The target was the DNA transformation protein from Hyphomicrobiales.

Target sequence: MDVADLVDIFQAFGPVRVKRMFGGHGVYRDTLMFALEVDGTIFLKADDSSKSLFEGAGARPFAYARQGGRTVVMSFWSLPDAALDDPAEAARWAELAFAAARRAQQAKMQRGMKPKLKPKAGAATRKN

Starting minibinder: MSERRKALAFFLFVILNEIEALIDKIMARFARDPSARITDEEREHYRDLLELYREIMREYNAQ

Here is the predicted structure of the unmutated complex.
């Protein structure tokens, strides 16, 4: 999947910037990466506020089944196949992904601000 | 760079993005509530991400 394909898929969402990355592409709106493409699959950023909507639509998370360990699930979920040739549908999912990216940026800005209190939850320790 | 090496580099990028997002989420929570806690699920996920990163990095370096 090339840059033009990605721009076309998200045409109803708005202007996006596509950056080639080693094994795929990053998709940005403004300065925020909201989607990844690897091997022809588009994964959209999600978080605790939005991941159930992706699950309910039958999307799959970007996950890695470790041998001898726990499956590691990333916070990116596949764009439902129906959206690949339906720009209005792709825009709906992209809005959710962009909202998740904005929440993550807000969290990062709070960390980068010099907070007046800087606590750790070091009092809660459970070992695996 | 081989196709496998490119795929591994991309995967390393995704893992690092996850670790950063997890740290940012936790730190923002504490900025809002000094008595907040890290959940057991978050601790396990962080550990799993670090172990996965090391595993993929070894494979990348063995290319």
């Amino acid at each position: 999947m090339d840059v033009a394909d990605l721009v076309d898929i998200f045409q109803a969402f708005g202007p996006v910037r596509v950056k080639r990355m080693f094994g795929g592409h990053g998709v940005y709106r403004d300065t925020l990466m909201f989607a990844l493409e690897v091997d022809g699959t588009i994964f959209l950023k999600a978080d605790d506020s939005s991941k159930s909507l992706f699950e309910g639509a039958g999307a799959r998370p970007f996950a890695y089944a470790r041998q001898g360990g726990r499956t590691v699930v990333m916070s990116f979920w596949s764009l439902p196949d129906a959206a690949l040739d339906d720009p209005a549908e792709a825009a709906r999912w992209a809005e959710l992904a962009f909202a998740a990216a904005r929440r993550a940026q807000q969290a990062k800005m709070q960390r980068g601000m010099k907070p007046k209190l800087k606590p750790k939850a070091g009092a809660a320790t459970r070992k695996n | 760079m081989s196709e496998r090496r490119k795929a591994l580099a991309f995967f390393l990028f995704v893992i690092l993005n996850e670790i950063e997002a997890l740290i940012d989420k936790i730190m923002a929570r504490f900025a809002r509530d000094p008595s907040a806690r890290i959940t057991d699920e978050e601790r396990e996920h962080y550990r799993d991400l670090l172990e996965l990163y090391r595993e993929i990095m070894r494979e990348y370096n063995a290319q």

All structures and outcomes were computed rather than measured, so every statement about binding is a prediction.

With F30Y+L49K, the modelled interface deteriorated sharply from that of the starting design, the first parent sequence. Leu49, on the binder's second helix, had rested against target Val72 and Met74. Lysine instead hydrogen-bonded to the target's Val73 backbone, and the binder shifted. Position 30 made no lasting contact in either form, so a charge on this greasy patch was the likelier cause.

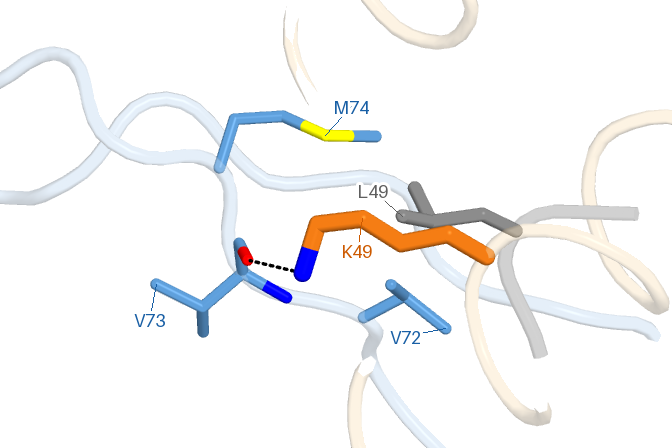
L49K is shown with the old side chain in gray, the new one in orange, and target Val72, Val73 and Met74 in blue. These views use one predicted model apiece and draw its polar contacts as dashes; only those that persist from model to model count as bonds in the text.

R37E+H45R made the modelled interface deteriorate. His45, on the binder's second helix, had only grazed target Val72 and Val73. Arginine hydrogen-bonded to the Val73 backbone, but binder Leu49 lost its packing against Val72, possibly a poor exchange. Position 37, in the binder's loop, had no stable partner before or after.

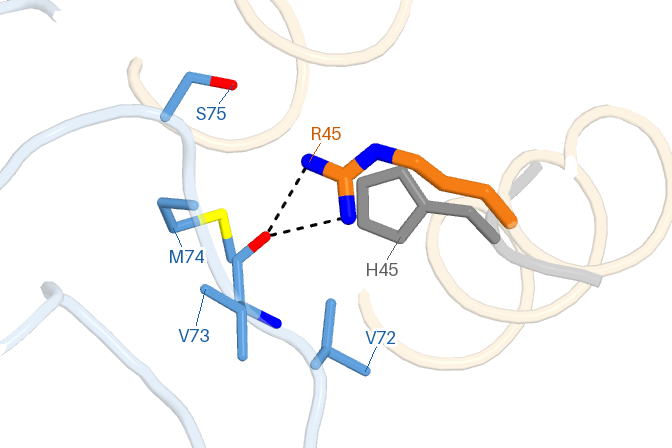
H45R is shown beside target Val72, Val73, Met74 and Ser75.

The modelled interface also deteriorated with K25R+E55D, although both replacements preserved charge. Lys25, on the binder's first helix, had formed a salt bridge with target Asp48, which arginine scarcely contacted. Binder Asp55 kept the bridge to target Arg66. The pose moved, separating binder Phe10 from target Leu36 and the binder's own Asp48 from Arg66, and this rearrangement may have mattered more than either local change.

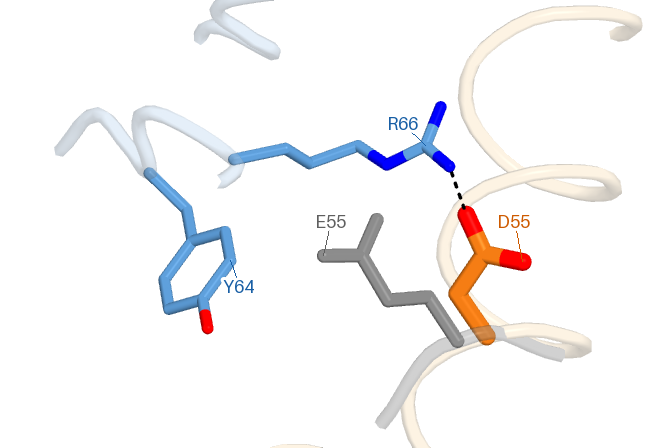
E55D is shown with target Tyr64 and Arg66.

In the candidate A9W+R37M, the modelled interface deteriorated. Tryptophan on the binder's first helix lay against target Phe22, as alanine had, and the loop methionine found no regular partner. The contacts did not explain the decline.

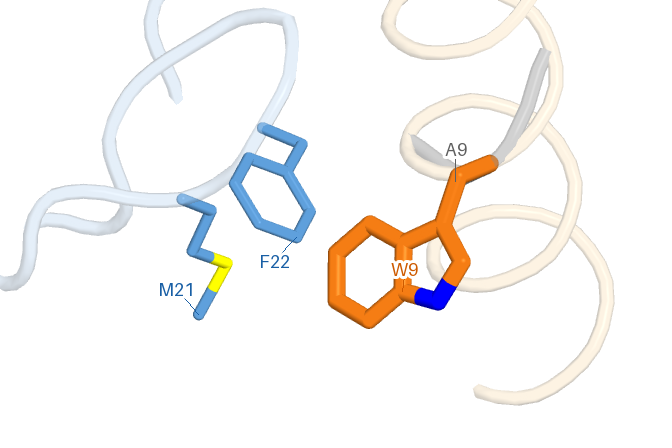
A9W is shown next to target Met21 and Phe22.

K6R+F10M left the modelled interface essentially unchanged, and the parent sequence was retained. Binder Arg6 stayed against target Phe22 and added a backbone hydrogen bond with Gly23, but came close to the like charge of target Arg20. Binder Met10 kept phenylalanine's packing with target Met21, Gly24 and Val38, exchanging Gly23 and Leu36 for Phe22. Gains and losses may have cancelled.

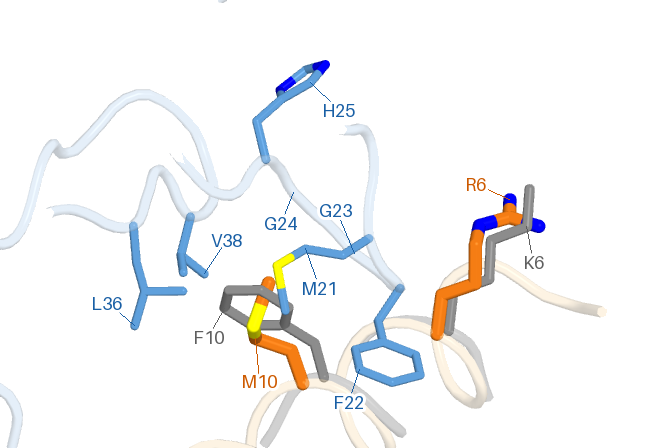
K6R+F10M is shown among target Met21 to His25, Leu36 and Val38.

A large deterioration of the modelled interface followed E18K+E51Q. Glu18, on the binder's first helix, had fitted against target Met74 and Ser75, hydrogen-bonding to the serine's backbone and side chain, while binder Glu51 had paired with target Arg66. The candidate could not be placed reliably. Lysine's side chain cannot accept hydrogen bonds, which plausibly made it a poor partner for Ser75.

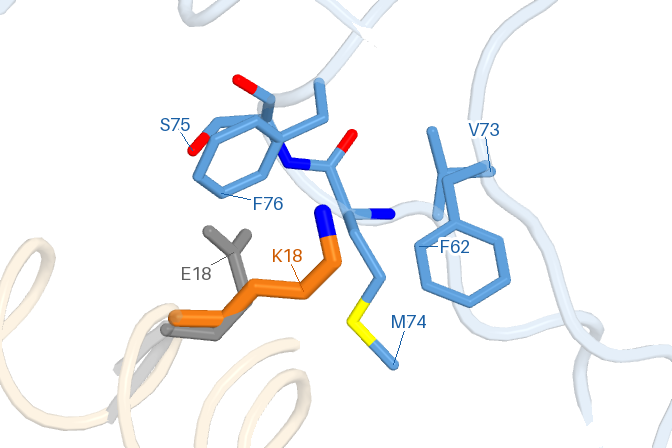
E18K is laid onto the parent's pose, near target Phe62, Met74, Ser75 and Phe76.

A28K+E55A caused the modelled interface to deteriorate severely. The binder's small Ala28 had nestled against target Ala107, and its Glu55 had formed a salt bridge with target Arg66. Neither new residue held a contact. The binder moved, losing packing at target Gly24, Tyr64 and Lys108. Added bulk at 28, lost charge at 55, or both could have been responsible.

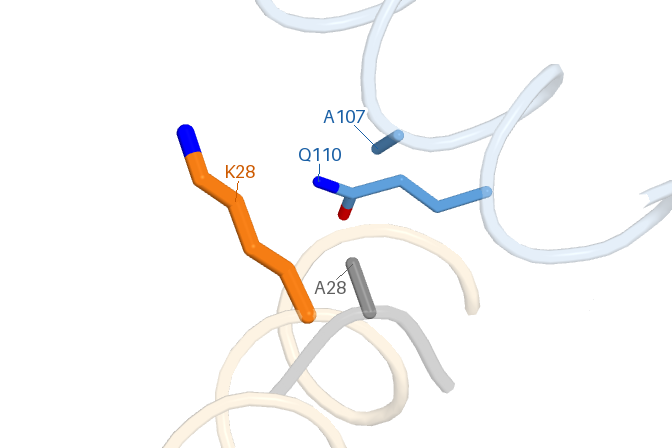
A28K is shown with target Ala107 and Gln110.

With E18M+R37Y, the modelled interface deteriorated greatly, and no dependable pose emerged. Methionine roughly matches glutamate in length but is a poor hydrogen-bond acceptor, which again suggested that binder position 18 needed a polar match to target Ser75. The loop replacement could also have contributed.

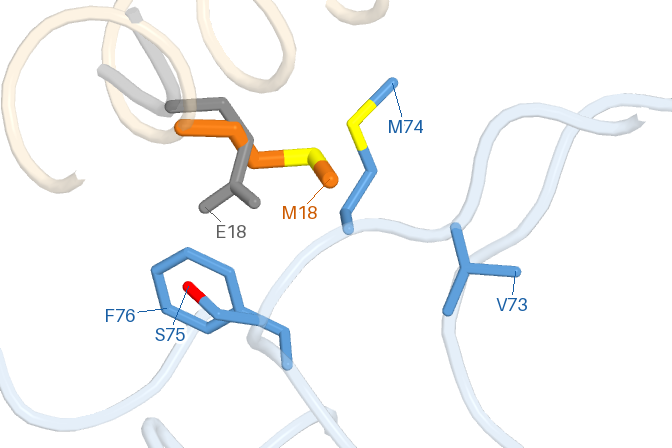
E18M is overlaid on the parent's pose, beside target Val73 to Phe76.

The modelled interface deteriorated steeply for D24W+H45V. Asp24, on the binder's first helix, had lain against target Lys108 and formed a salt bridge with Arg111, whereas binder His45 had been marginal. The new placement was too uncertain to assign contacts, but a bulky neutral ring probably suited that basic patch less than a carboxylate did.

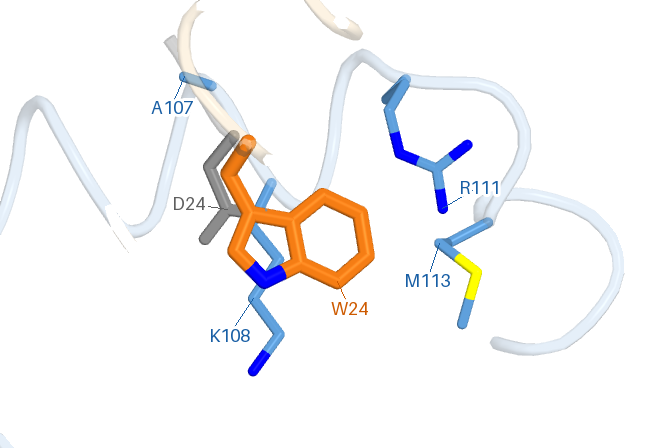
D24W is shown near target Ala107, Lys108, Arg111 and Met113.

R43V+L52W likewise brought a major deterioration of the modelled interface and left the pose unresolved. On the binder's second helix, Arg43 had lacked a consistent partner, but Leu52 had sat among target Tyr64, Arg66 and Val72. Tryptophan may have been too large for that space.

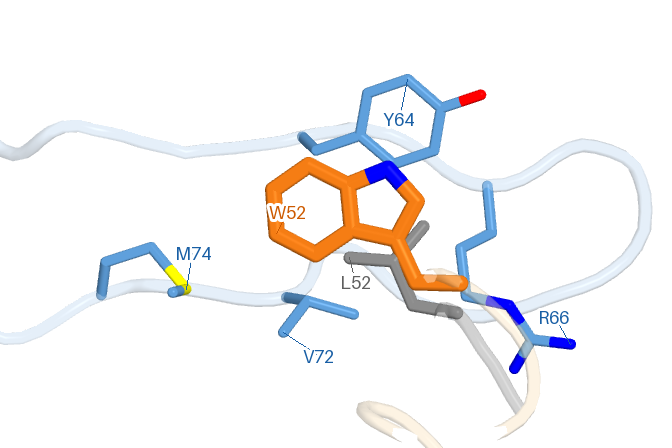
L52W is shown among target Tyr64, Arg66, Val72 and Met74.

For F13G+E51W, the modelled interface deteriorated. Glycine removed binder Phe13's packing with target Met21 and Met33, while binder Trp51 traded a salt bridge for packing against target Tyr64 and Arg66. The pose shifted, and binder Phe10 left target Gly24 and Val38 and met Met33. Losing an aromatic ring to a residue that tends to destabilize helices was a plausible cause, though it was not tested alone.

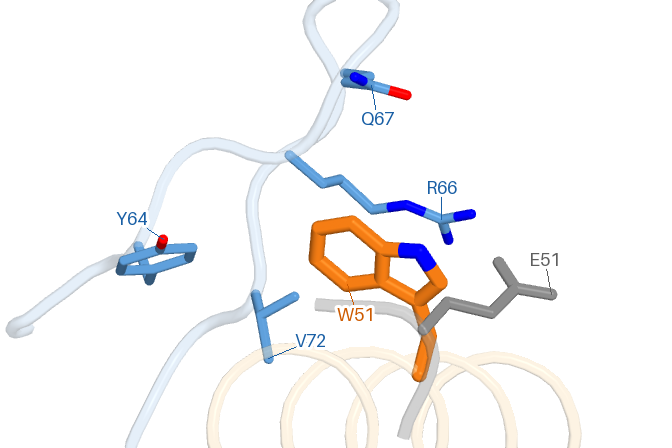
E51W is shown with target Tyr64, Arg66, Gln67 and Val72.

The candidate F30Q+R37S saw its modelled interface deteriorate too. Neither position engaged the target consistently before or after, yet the binder moved and its Val14 reached target Leu36. The contacts offered no clear reason for the outcome.

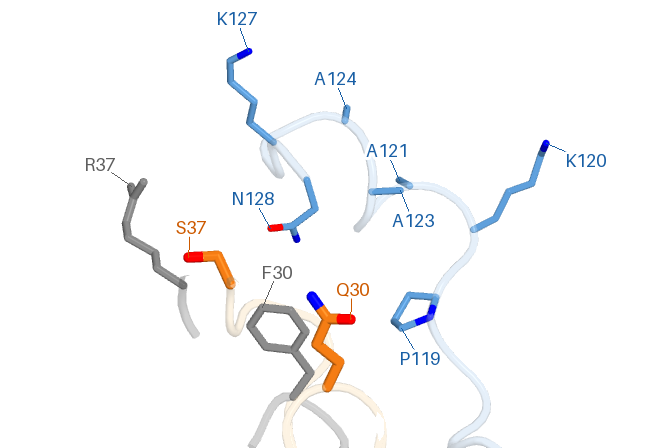
F30Q+R37S is shown with target residues including Pro119, Lys120, Lys127 and Asn128.

With A7L+K25F, the modelled interface improved, and this candidate became the parent sequence. Both new side chains lay on the first helix and made only glancing contact, Leu7 with target Val38 and Phe25 with target Ala107. The salt bridge to target Asp48 was gone. Binder Lys6 gained a backbone hydrogen bond with target Gly23, and target Met74 met binder Ile15 in place of Phe11 and Leu49. Binder Asp48 also lost its bridge to target Arg66. The benefit may have come from subtle repacking and could not be assigned to either replacement.

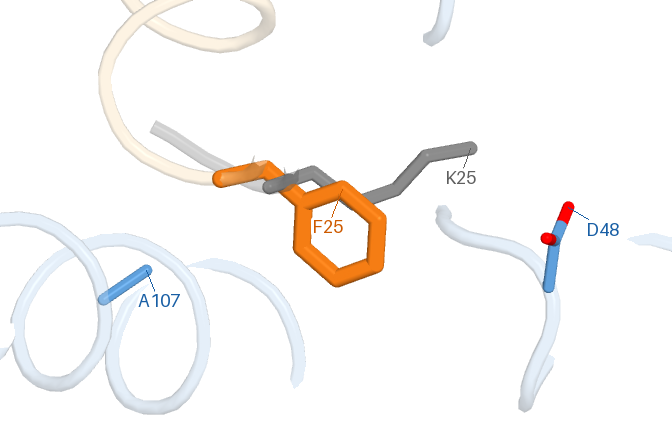
K25F is shown with target Asp48 and Ala107.

The modelled interface held level with E18T+E55D, so neither replacement was kept. Binder Thr18 reproduced glutamate's packing with target Met74 and Ser75 and its hydrogen bonds to the serine, suggesting that a suitable oxygen mattered more than charge. Binder Asp55 formed a salt bridge with target Arg66, where the parent's glutamate had bonded to the Gln67 backbone. The pose shifted, with mixed gains and losses elsewhere.

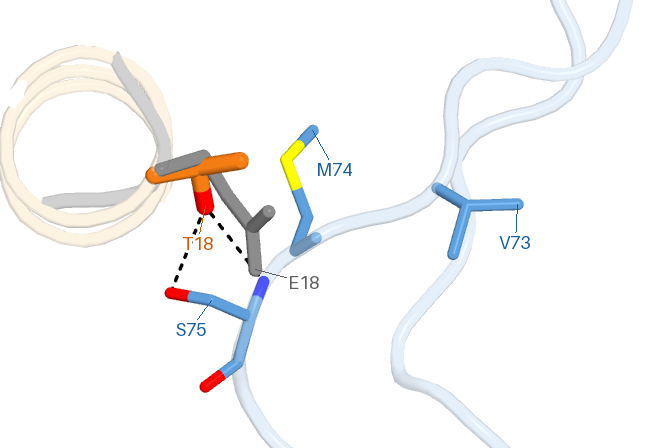
E18T is shown by target Val73, Met74 and Ser75, with the old binder laid onto the new pose.

F11I+E51L improved the modelled interface, and both replacements entered the parent sequence. On the binder's first helix, Ile11 kept contact with target Tyr64 but gave up Phe62. On the second, Leu51 leaned against target Arg66 instead of forming a salt bridge, and binder Asp48 gained packing with target Val72. Arginine's hydrocarbon stem can suit a nonpolar neighbour, which may have helped, although the two effects were not separated.

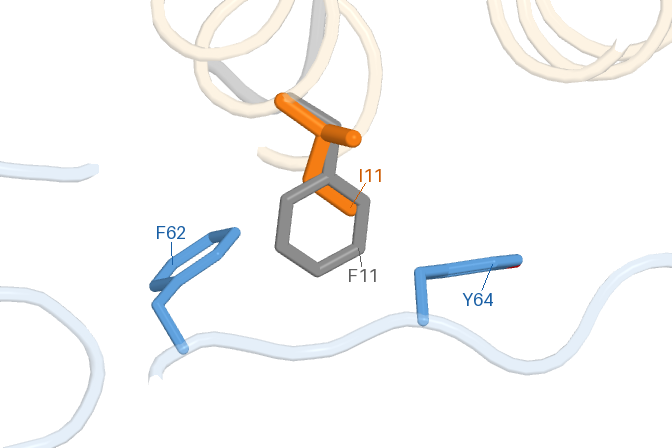
F11I is shown beside target Phe62 and Tyr64.

With V14Y+I15M, the modelled interface deteriorated heavily. On the binder's first helix, Val14 had been tucked against target Leu36 and Phe62, while Ile15 had only brushed target Met74. No trustworthy pose was obtained, but a large ring with a polar tip probably fitted poorly where valine had sat.

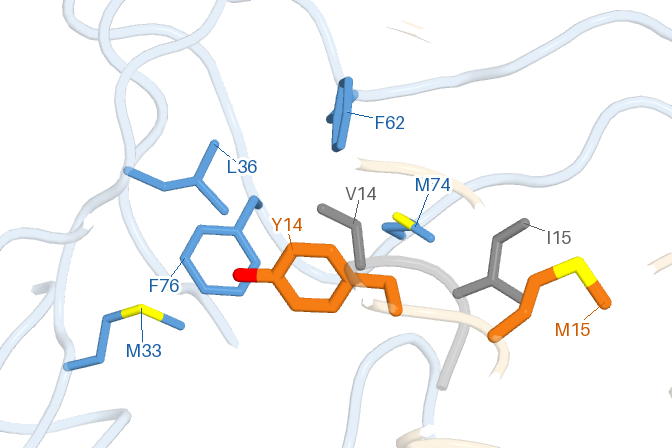
V14Y+I15M is shown among target Met33, Leu36, Phe62, Met74 and Phe76.

The best design carried A7L+F11I+K25F+E51L, and its modelled interface was greatly improved over the start.

Final sequence: MSERRKLLAFILFVILNEIEALIDFIMARFARDPSARITDEEREHYRDLLLLYREIMREYNAQ

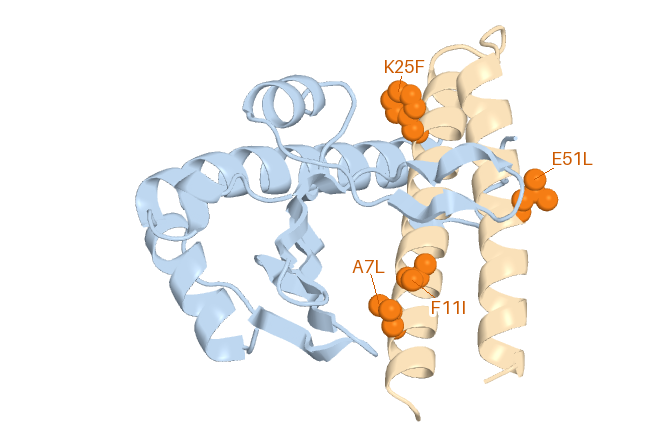
The final complex is shown with the target in pale blue, the binder in pale orange and the side chains of A7L+F11I+K25F+E51L as orange spheres.

The predictions favored a nonpolar face on the binder's first helix, with large side chains at 10 and 13 and compact ones at 9 and 14, covering target Met21, Phe22, Met33, Leu36, Val38 and Phe62. Farther along that helix, they favored glutamate or threonine at 18 to hydrogen-bond with target Ser75, acids at 20 and 24 facing target Lys108 and Arg111, and a small residue at 28. On the second helix, Leu49, Leu52 and Ile56 covered target Tyr64, Val72 and Met74, while acids at 44 and 48 paired with target Arg70. The gains came from hydrophobic pairs in the binder, Leu7 with Phe25 and Ile11 with Leu51.

The predictions disfavored candidates with bulky aromatics at binder positions 9, 14, 24 or 52, lysine at 18, 28 or 49, methionine at 18, or glycine at 13. Every candidate that altered binder Phe30, Arg37 or His45 also fared worse, despite little direct contact there. Because replacements always came in pairs, each single-position preference remained an inference.